Mutating a minibinder against the UPF0125 protein GT360_06460

The target, UPF0125 protein GT360_06460 from Vibrio astriarenae, possibly one domain of it: MRASVIYANQKDQLWLDVDVTSPATLLTAITASNIVRLFPEIDLETQKVGVFGKIKPLDSELVEGDRVEIYRPITFEDTELS

The starting design, a 79-residue minibinder: MRLVGVVVRDVDDPDRDMLALLRIDGKDIRLAAMQPGSPDGKPLTIPDPDALYRIKNGKLIDPNGKEYDLLAILFEFEQ

The predicted pose of the binder on its target:
């Protein structure tokens, strides 16, 4: 089963292709990509993940062709303070 | 100027995550694109690309007061 895993921080971005055996989860794809080793700041306990812009649990079923996305937390400030 | 890809969720439709592309220029926030979070999601028409959005209490707020929960950042790109 083919999938991909992507992550971007403010300096670097990476898109990795993986091939994993069914049944598989999003966590299976992330582990197989080795992306956490390449970006040690990734903390899957606190960071959300998803597929094509939809947030999903790590134990969600991986589907052929999924693009697994590792997100960063929101850091925006309110536009006006009163 | 920053281009930021964010995952948002319509507060009136909690099953519908969307990928929004924000154009941020200083304090000014404009919506450049928005599409449903699905493999074949089609971009929505943006009626006024110059309209300013607000952020308050973790929500993105359109010019008419419609709210979206800000859920996560996919990417940030600075020009």
């Amino acid at each position: 089963m083919r999938a991909s895993v992507i992550y971007a921080n403010q300096k670097d971005q990476l898109w990795l292709d993986v091939d994993v055996t069914s049944p598989a989860t999003l966590l299976t794809a992330i582990t197989a990509s080795n992306i956490v080793r390449l970006f040690p700041e990734i903390d899957l306990e606190t960071q959300k993940v998803g597929v094509f812009g939809k947030i999903k649990p790590l134990d969600s079923e991986l589907v052929e062709g999924d693009r697994v996305e590792i997100y960063r937390p929101i850091t925006f400030e309110d536009t006006e303070l009163s | 100027m920053r281009l930021v890809g964010v995952v948002v969720r319509d507060v009136d439709d909690p099953d519908r995550d969307m990928l929004a592309l924000l154009r941020i220029d200083g304090k000014d926030i404009r919506l450049a694109a928005m599409q449903p979070g699905s493999p074949d999601g089609k971009p929505l028409t943006i009626p006024d690309p110059d309209a300013l959005y607000r952020i308050k209490n973790g929500k993105l707020i359109d010019p008419n007061g419609k709210e979206y929960d800000l859920l996560a950042i996919l990417f940030e790109f600075e020009q």

The site on the target included a loop from Phe52 to Ile55, a strand bearing Glu69, Tyr71 and Arg72, and the tail beyond it, where Ile74 and Phe76 precede the acidic Glu77, Asp78 and Glu80. All structures and binding outcomes here were computed by a model, and none was measured. Each variant was made from the running best, initially the starting design, and compared with it.

The first variant was K27W/I55M. Binder Lys27, in a loop, grazed target Thr79, while binder Ile55, on strand 4, lay against target Phe76 and hydrogen-bonded through its backbone to Thr79. Predicted affinity was essentially unchanged, and the starting design stayed. The tryptophan reached target Thr79 and Leu81, to no net benefit. The methionine kept the isoleucine's contacts, suggesting that another sizeable nonpolar side chain could serve there.

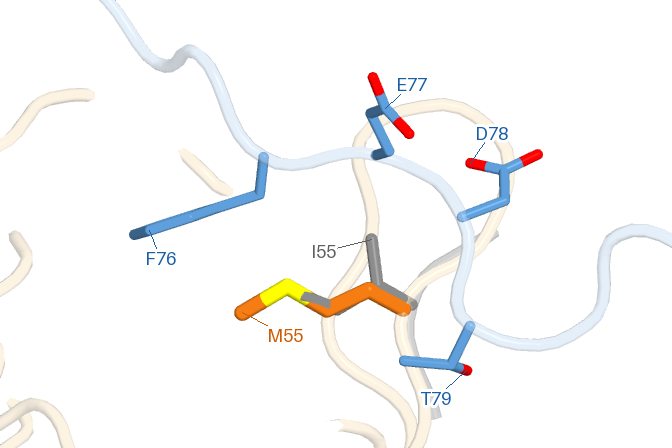
I55M beside target Phe76 and Thr79, with the old side chain gray, the new one orange and target residues blue. Only one of the repeated predictions is pictured each time, with dashes for its possible hydrogen bonds; the description keeps to bonds found in a majority of the models.

In D28R/I29V/P39K, binder Asp28 on strand 3 had no steady partner, its neighbor Ile29 touched target Thr79, and the binder's loop residue Pro39 rested on target Phe52. This variant was a better predicted binder and became the running best. Binder Lys39 still met Phe52 and added a hydrogen bond to the target's Glu64 backbone, while Arg28 found no partner and Val29 only brushed Thr79. Elsewhere, binder Ser38 formed a backbone hydrogen bond with Phe52, and binder Lys27 engaged target Glu77 and Asp78. These polar links may together explain the gain.

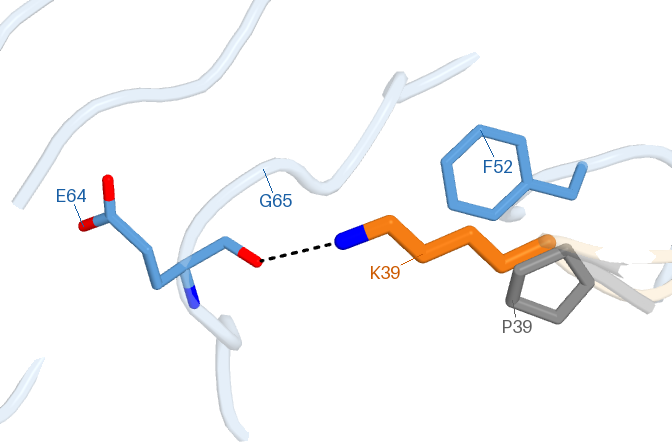
P39K with target Phe52, Glu64 and Gly65.

V29I/K39H/I73V altered those same binder positions 29 and 39, near target Thr79 and Phe52, along with binder Ile73 on strand 6, which contacted target Arg72, Ile74 and Phe76. Predicted affinity fell. Isoleucine restored the Thr79 contact, but histidine lacked the bond to target Glu64, and the shorter Val73 missed Phe76. Binder Glu76 also lost its salt bridge to target Arg72. Poorer coverage of the aromatic ring was one plausible cause.

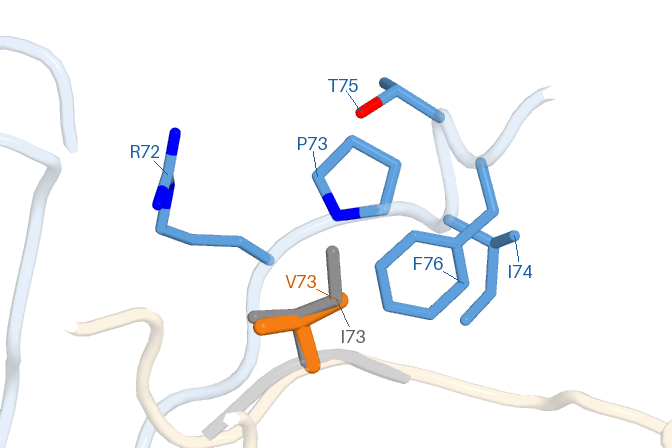
I73V with the target stretch from Arg72 to Phe76.

Next came V7E/G37A/L70M. Binder Val7, on strand 1, sat against target Gly53, Ile55 and Tyr71; binder Gly37 skimmed the target's Phe52 loop; and binder Leu70, on strand 6, met target Ile74 and Phe76. The result was a far poorer predicted binder, which the model could not place reliably. Burying a carboxylate in the nonpolar spot that valine had filled was a likely fault, although that mutation was not tested alone.

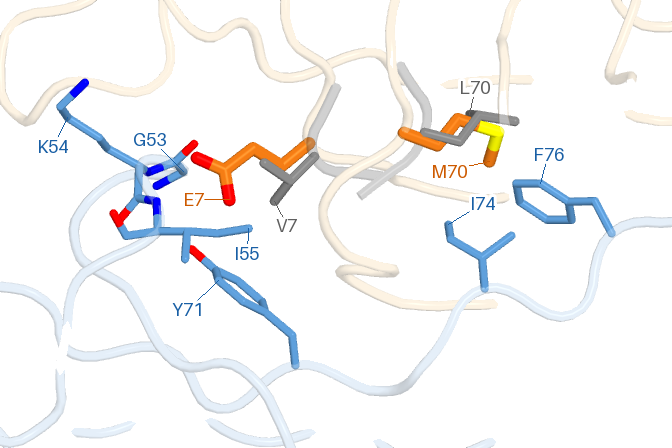
V7E and L70M laid onto the earlier design's pose, near target Gly53, Ile55, Tyr71, Ile74 and Phe76.

D17P/S38D changed binder Asp17 on strand 2, which touched target Lys54 and hydrogen-bonded to the target's Ile55 backbone, and binder Ser38, the backbone partner of target Phe52. The pair was predicted to diminish binding. Proline kept only the Lys54 contact, and aspartate hardly reached Phe52. Binder Asp15 and Lys27 also lost links to target Lys54 and Glu77. Proline fits poorly in most strands, so it may have disturbed the binder's local shape.

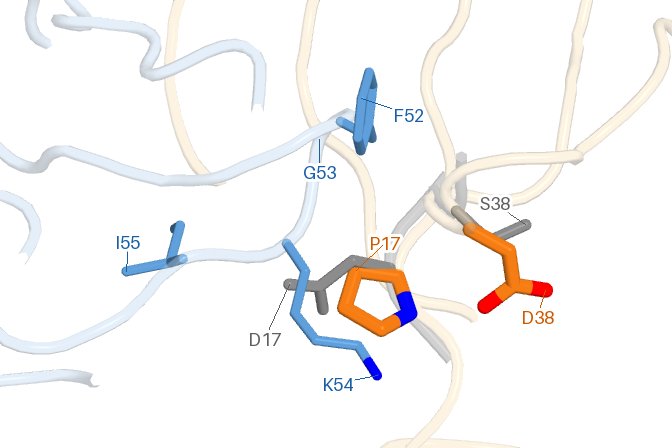
D17P and S38D along the target loop from Phe52 to Ile55.

In R9P/K56Y/A72V, binder Arg9 on strand 1 and Lys56 on strand 4 lay at the fringes of target Ile55 and Asp78, respectively, and binder Ala72 on strand 6 touched target Tyr71. Predicted affinity dropped. The tyrosine leaned on Asp78 and the valine added target Lys48 and Ile55, but the proline had no stable contact, and binder Lys27 let go of target Glu77 and Asp78. Added bulk or another strand proline may have shifted the fit.

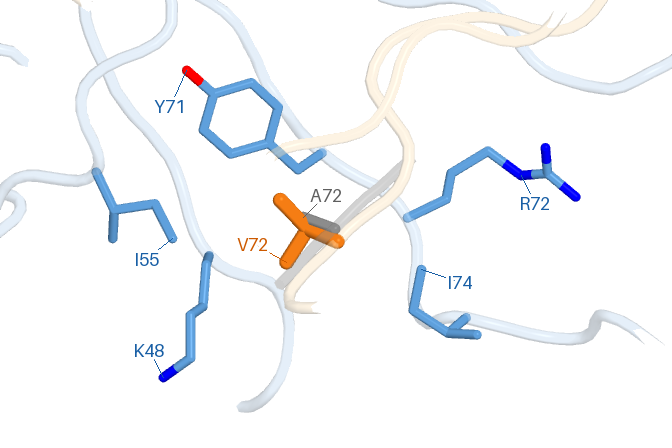
A72V among target Lys48, Ile55 and Tyr71.

D15S/D17E/K39Y replaced binder Asp15, a loop residue hydrogen-bonded to target Lys54, together with binder Asp17, beside target Lys54 and Ile55, and binder Lys39, beside target Phe52 and Glu64. It was a poorer predicted binder. Serine lost contact, glutamate kept only the Ile55 hydrogen bond, and tyrosine exchanged the Glu64 bond for contact with target Gly65. With binder Ser38 also unpaired from Phe52, the overall hold on this loop had probably loosened.

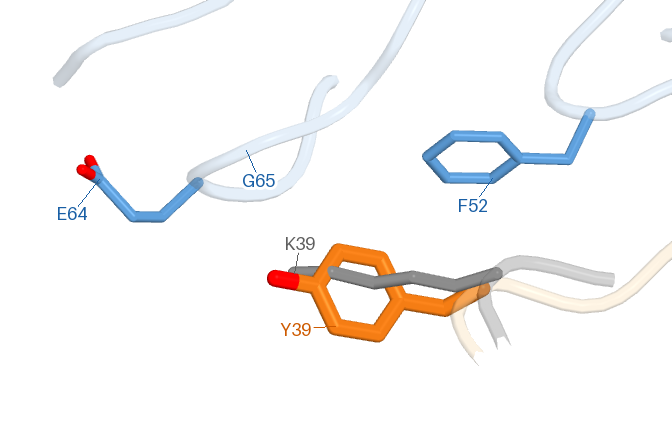
K39Y near target Phe52, Glu64 and Gly65.

V7A/L22D/K27M involved binder Val7, against target Gly53, Ile55 and Tyr71; binder Leu22 on strand 2, against target Phe76; and binder Lys27, salt-bridged to target Glu77. Predicted affinity fell steeply, and no dependable arrangement of the complex emerged. Each mutation offered a possible reason: alanine fills less space, aspartate brings charge beside an aromatic ring, and methionine cannot form a salt bridge.

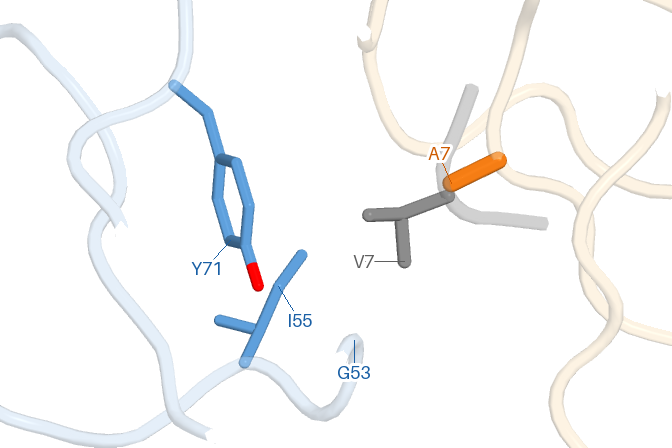
V7A laid onto the earlier design's pose, beside target Gly53, Ile55 and Tyr71.

In V4Q/I55V/E76Y, binder Val4 on strand 1 and binder Ile55 both flanked target Phe76, while binder Glu76 on strand 6 paired with target Arg72. These mutations were predicted to diminish binding greatly. Glutamine still touched Phe76, but valine did not, despite keeping the backbone bonds to target Thr79. Tyrosine gave up the salt bridge for target Asn9 and Gln10. Binder Ile73 also left Phe76, and binder Lys27 left target Glu77 and Asp78. A thinner, more polar pocket around the ring probably contributed.

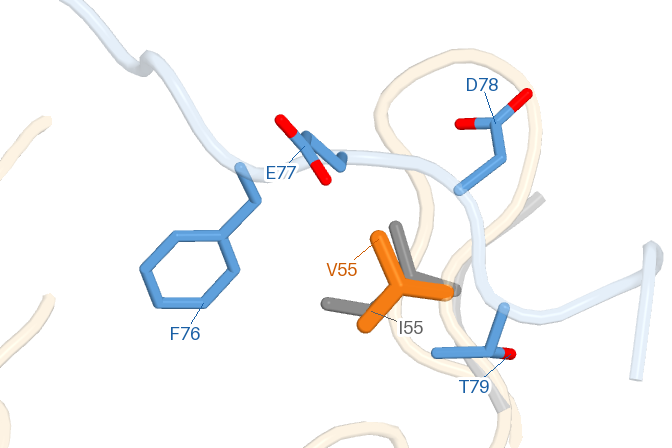
I55V with the target stretch from Phe76 to Thr79.

D17W/G37A changed binder Asp17, at target Lys54 and Ile55, and binder Gly37, which only skimmed target Phe52, Gly53 and Lys54. Predicted affinity rose, making this the running best. Tryptophan lay against Lys54 and Ile55, alanine settled on Gly53, and binder Glu76 gained a hydrogen bond to target Gln10. The hydrogen bonds from binder positions 15 and 17 disappeared, so nonpolar contact apparently more than replaced them. The result also made G37A a less likely culprit in V7E/G37A/L70M.

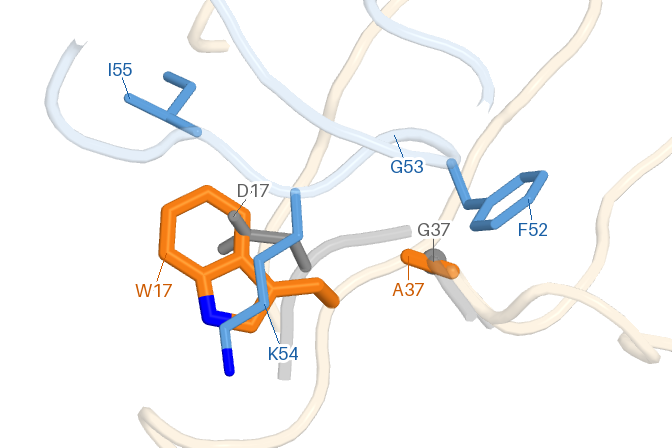
D17W and G37A with target Phe52, Gly53, Lys54 and Ile55.

L19I/A72Q/F77I altered binder Leu19 on strand 2, which covered target Gly53, and binder Ala72 and Phe77 on strand 6, which met target Tyr71 and Gln13, respectively. This was a much poorer predicted binder, with no trustworthy docking position. Glutamine may have been too large for the space beside Tyr71, though either isoleucine could have shared the blame.

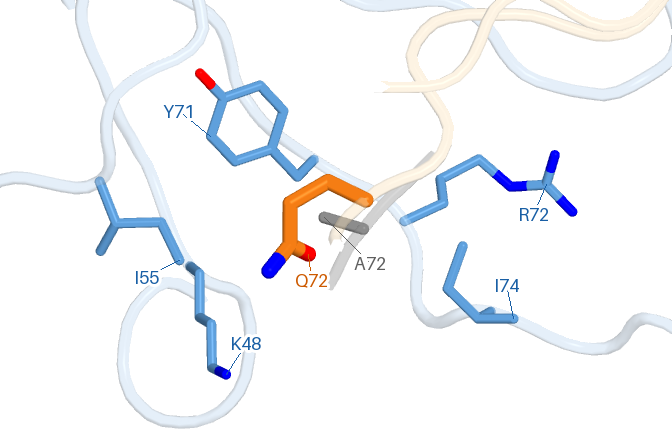
A72Q near target Lys48, Ile55 and Tyr71.

In M18F/S38G/L71E, binder Met18 on strand 2 and Ser38 made only glancing contact with target Gly53 and Phe52, and binder Leu71 on strand 6 touched target Ile55. The combination was predicted to boost binding and was carried forward. Glutamate formed a salt bridge and a backbone hydrogen bond with target Lys48, and glycine restored the backbone bond to Phe52. Phenylalanine remained peripheral. The new polar links probably outweighed the contact that binder positions 7 and 71 lost with target Ile55.

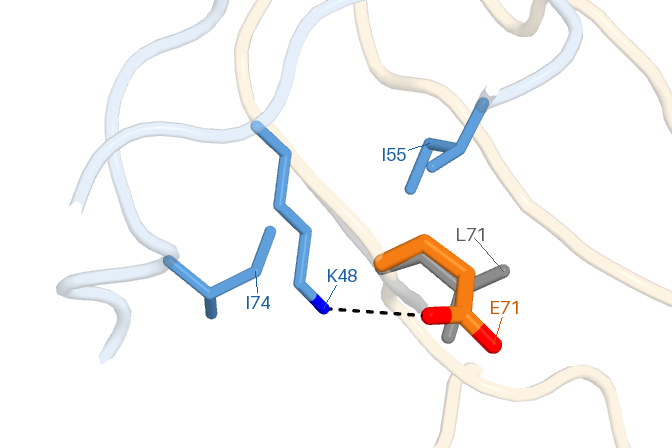
L71E with target Lys48, Ile55 and Ile74.

V7A/L74I changed two binder residues bordering target Tyr71: Val7, which also touched target Gly53, and Leu74 on strand 6, which also reached target Ile6 and Glu69. Predicted affinity fell sharply. Alanine retained only a faint touch on Gly53, and isoleucine kept only Tyr71. Both size and branching seemed to matter here, and the outcome agreed with the earlier variants that replaced Val7.

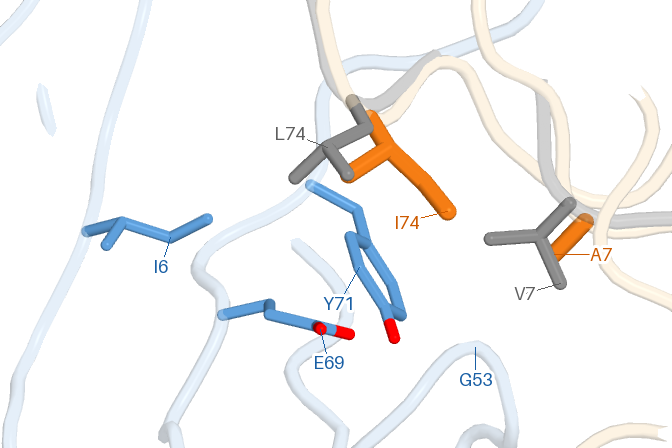
L74I and V7A with target Ile6, Gly53, Glu69 and Tyr71.

F18L/K27Q replaced binder Phe18, at the edge of target Gly53, and binder Lys27, which engaged target Glu77, Asp78 and Thr79. Predicted binding held about level, and the running best stayed. Leucine was equally peripheral. Glutamine instead hydrogen-bonded to the target's Glu80 backbone, while binder Arg54 lost its salt bridge to Glu80. The tail apparently accepted other partners, so the lysine's charge did not look essential.

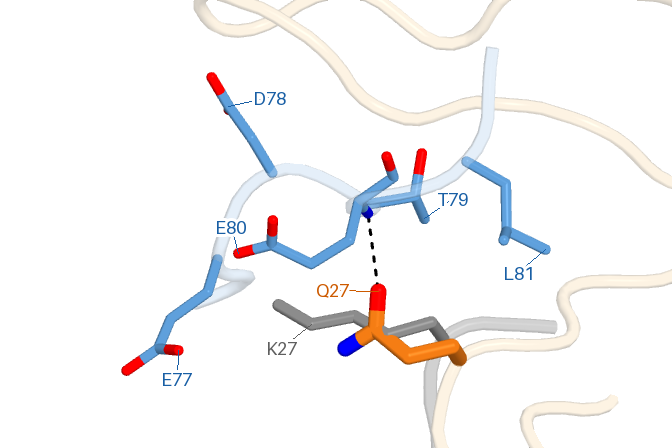
K27Q along the target stretch from Glu77 to Leu81.

In L19K/I73M/E76D, binder Leu19 covered target Gly53, binder Ile73 met target Arg72, Ile74 and Phe76, and binder Glu76 paired with Arg72. A far poorer predicted binder resulted. Lysine brought positive charge close to target Arg67, methionine lost Ile74 and Phe76, and the shorter aspartate lost the salt bridge and merely brushed target Gln10. Repulsion and lost contacts may have acted together.

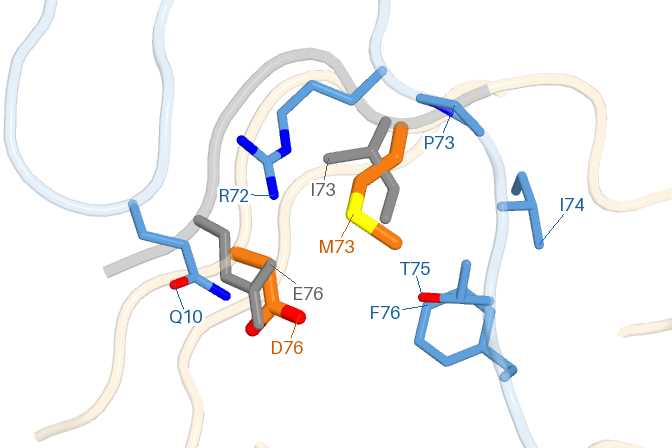
I73M and E76D near target Gln10, Arg72, Ile74 and Phe76.

N57L/A72S/I73V changed binder Asn57, a loop residue hydrogen-bonded through its backbone to target Asp78, along with binder Ala72, on target Tyr71, and binder Ile73, beside target Arg72, Ile74 and Phe76. It was predicted to diminish binding severely. Leucine and serine kept their predecessors' contacts, but valine again missed Phe76, and binder Glu71 lost its hydrogen bond to target Lys48. The gap beside Phe76 was a recurring suspect, though these small changes did not fully explain so large a fall.

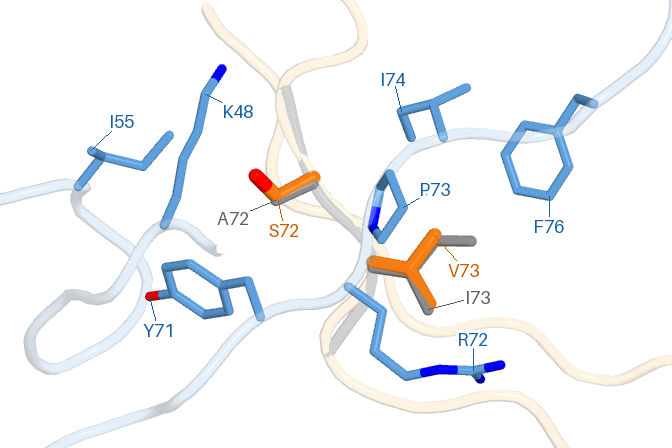
I73V and A72S with target Lys48, Tyr71, Arg72, Ile74 and Phe76.

In K39L/R54K/F77Q, binder Lys39 rested on target Phe52, binder Arg54 on strand 4 paired with target Glu80, and binder Phe77 lay on target Gln13. Predicted affinity declined. Leucine kept Phe52 and lysine kept the salt bridge, whereas glutamine scarcely reached Gln13. Losing that aromatic contact was the most visible change and a possible cause.

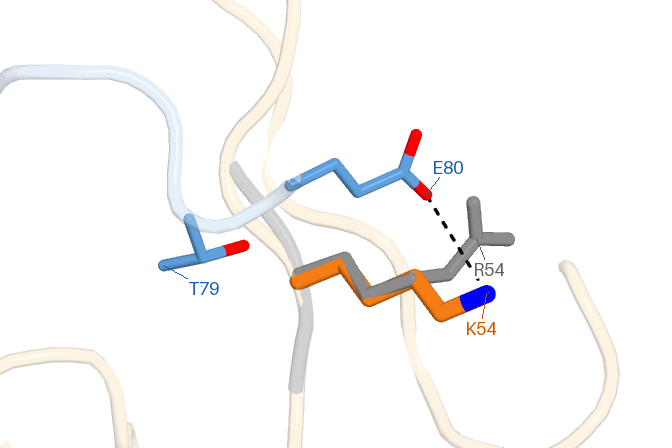
R54K beside target Thr79 and Glu80.

The best design overall combined D28R/I29V/P39K, D17W/G37A and M18F/S38G/L71E. It was a far better predicted binder than the start, with a confidently modelled interface.

Its sequence: MRLVGVVVRDVDDPDRWFLALLRIDGKRVRLAAMQPAGKDGKPLTIPDPDALYRIKNGKLIDPNGKEYDLEAILFEFEQ

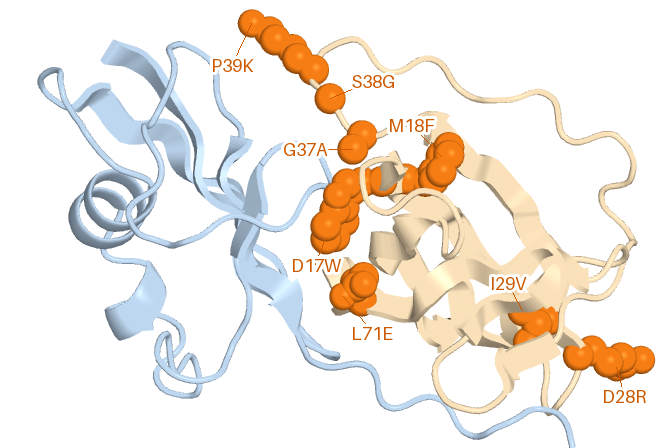
The final complex, with the target pale blue, the binder pale orange and side chains that differ from the start as orange spheres.

Because mutations came in groups, the preferences at single positions remained inferences. The predictions favored a nonpolar pocket for target Phe76, built from binder Val4, Val6, Ile24, Ile55, Leu70 and Ile73, with methionine tolerated at 55. Around target Tyr71 they favored binder Val7, a small Ala72 and Leu74. The target's Phe52 loop suited binder Trp17, Leu19, Ala37 and Lys39, with Gly38 supplying a backbone bond, and target Gln13 suited the aromatic binder Phe77.

Around these contacts, the predictions favored binder glutamates at 71 and 76, facing target Lys48 and Arg72, and backbone bonds from binder Ile73 and Ile55 to target Arg72 and Thr79. Binder Lys27 and Arg54 complemented the acidic tail, although positions 27 and 18 allowed alternatives. The predictions weighed against shrinking binder positions 7, 55 or 73, adding charge to the nonpolar patches, putting proline in strands, and placing a positive side chain near target Arg67.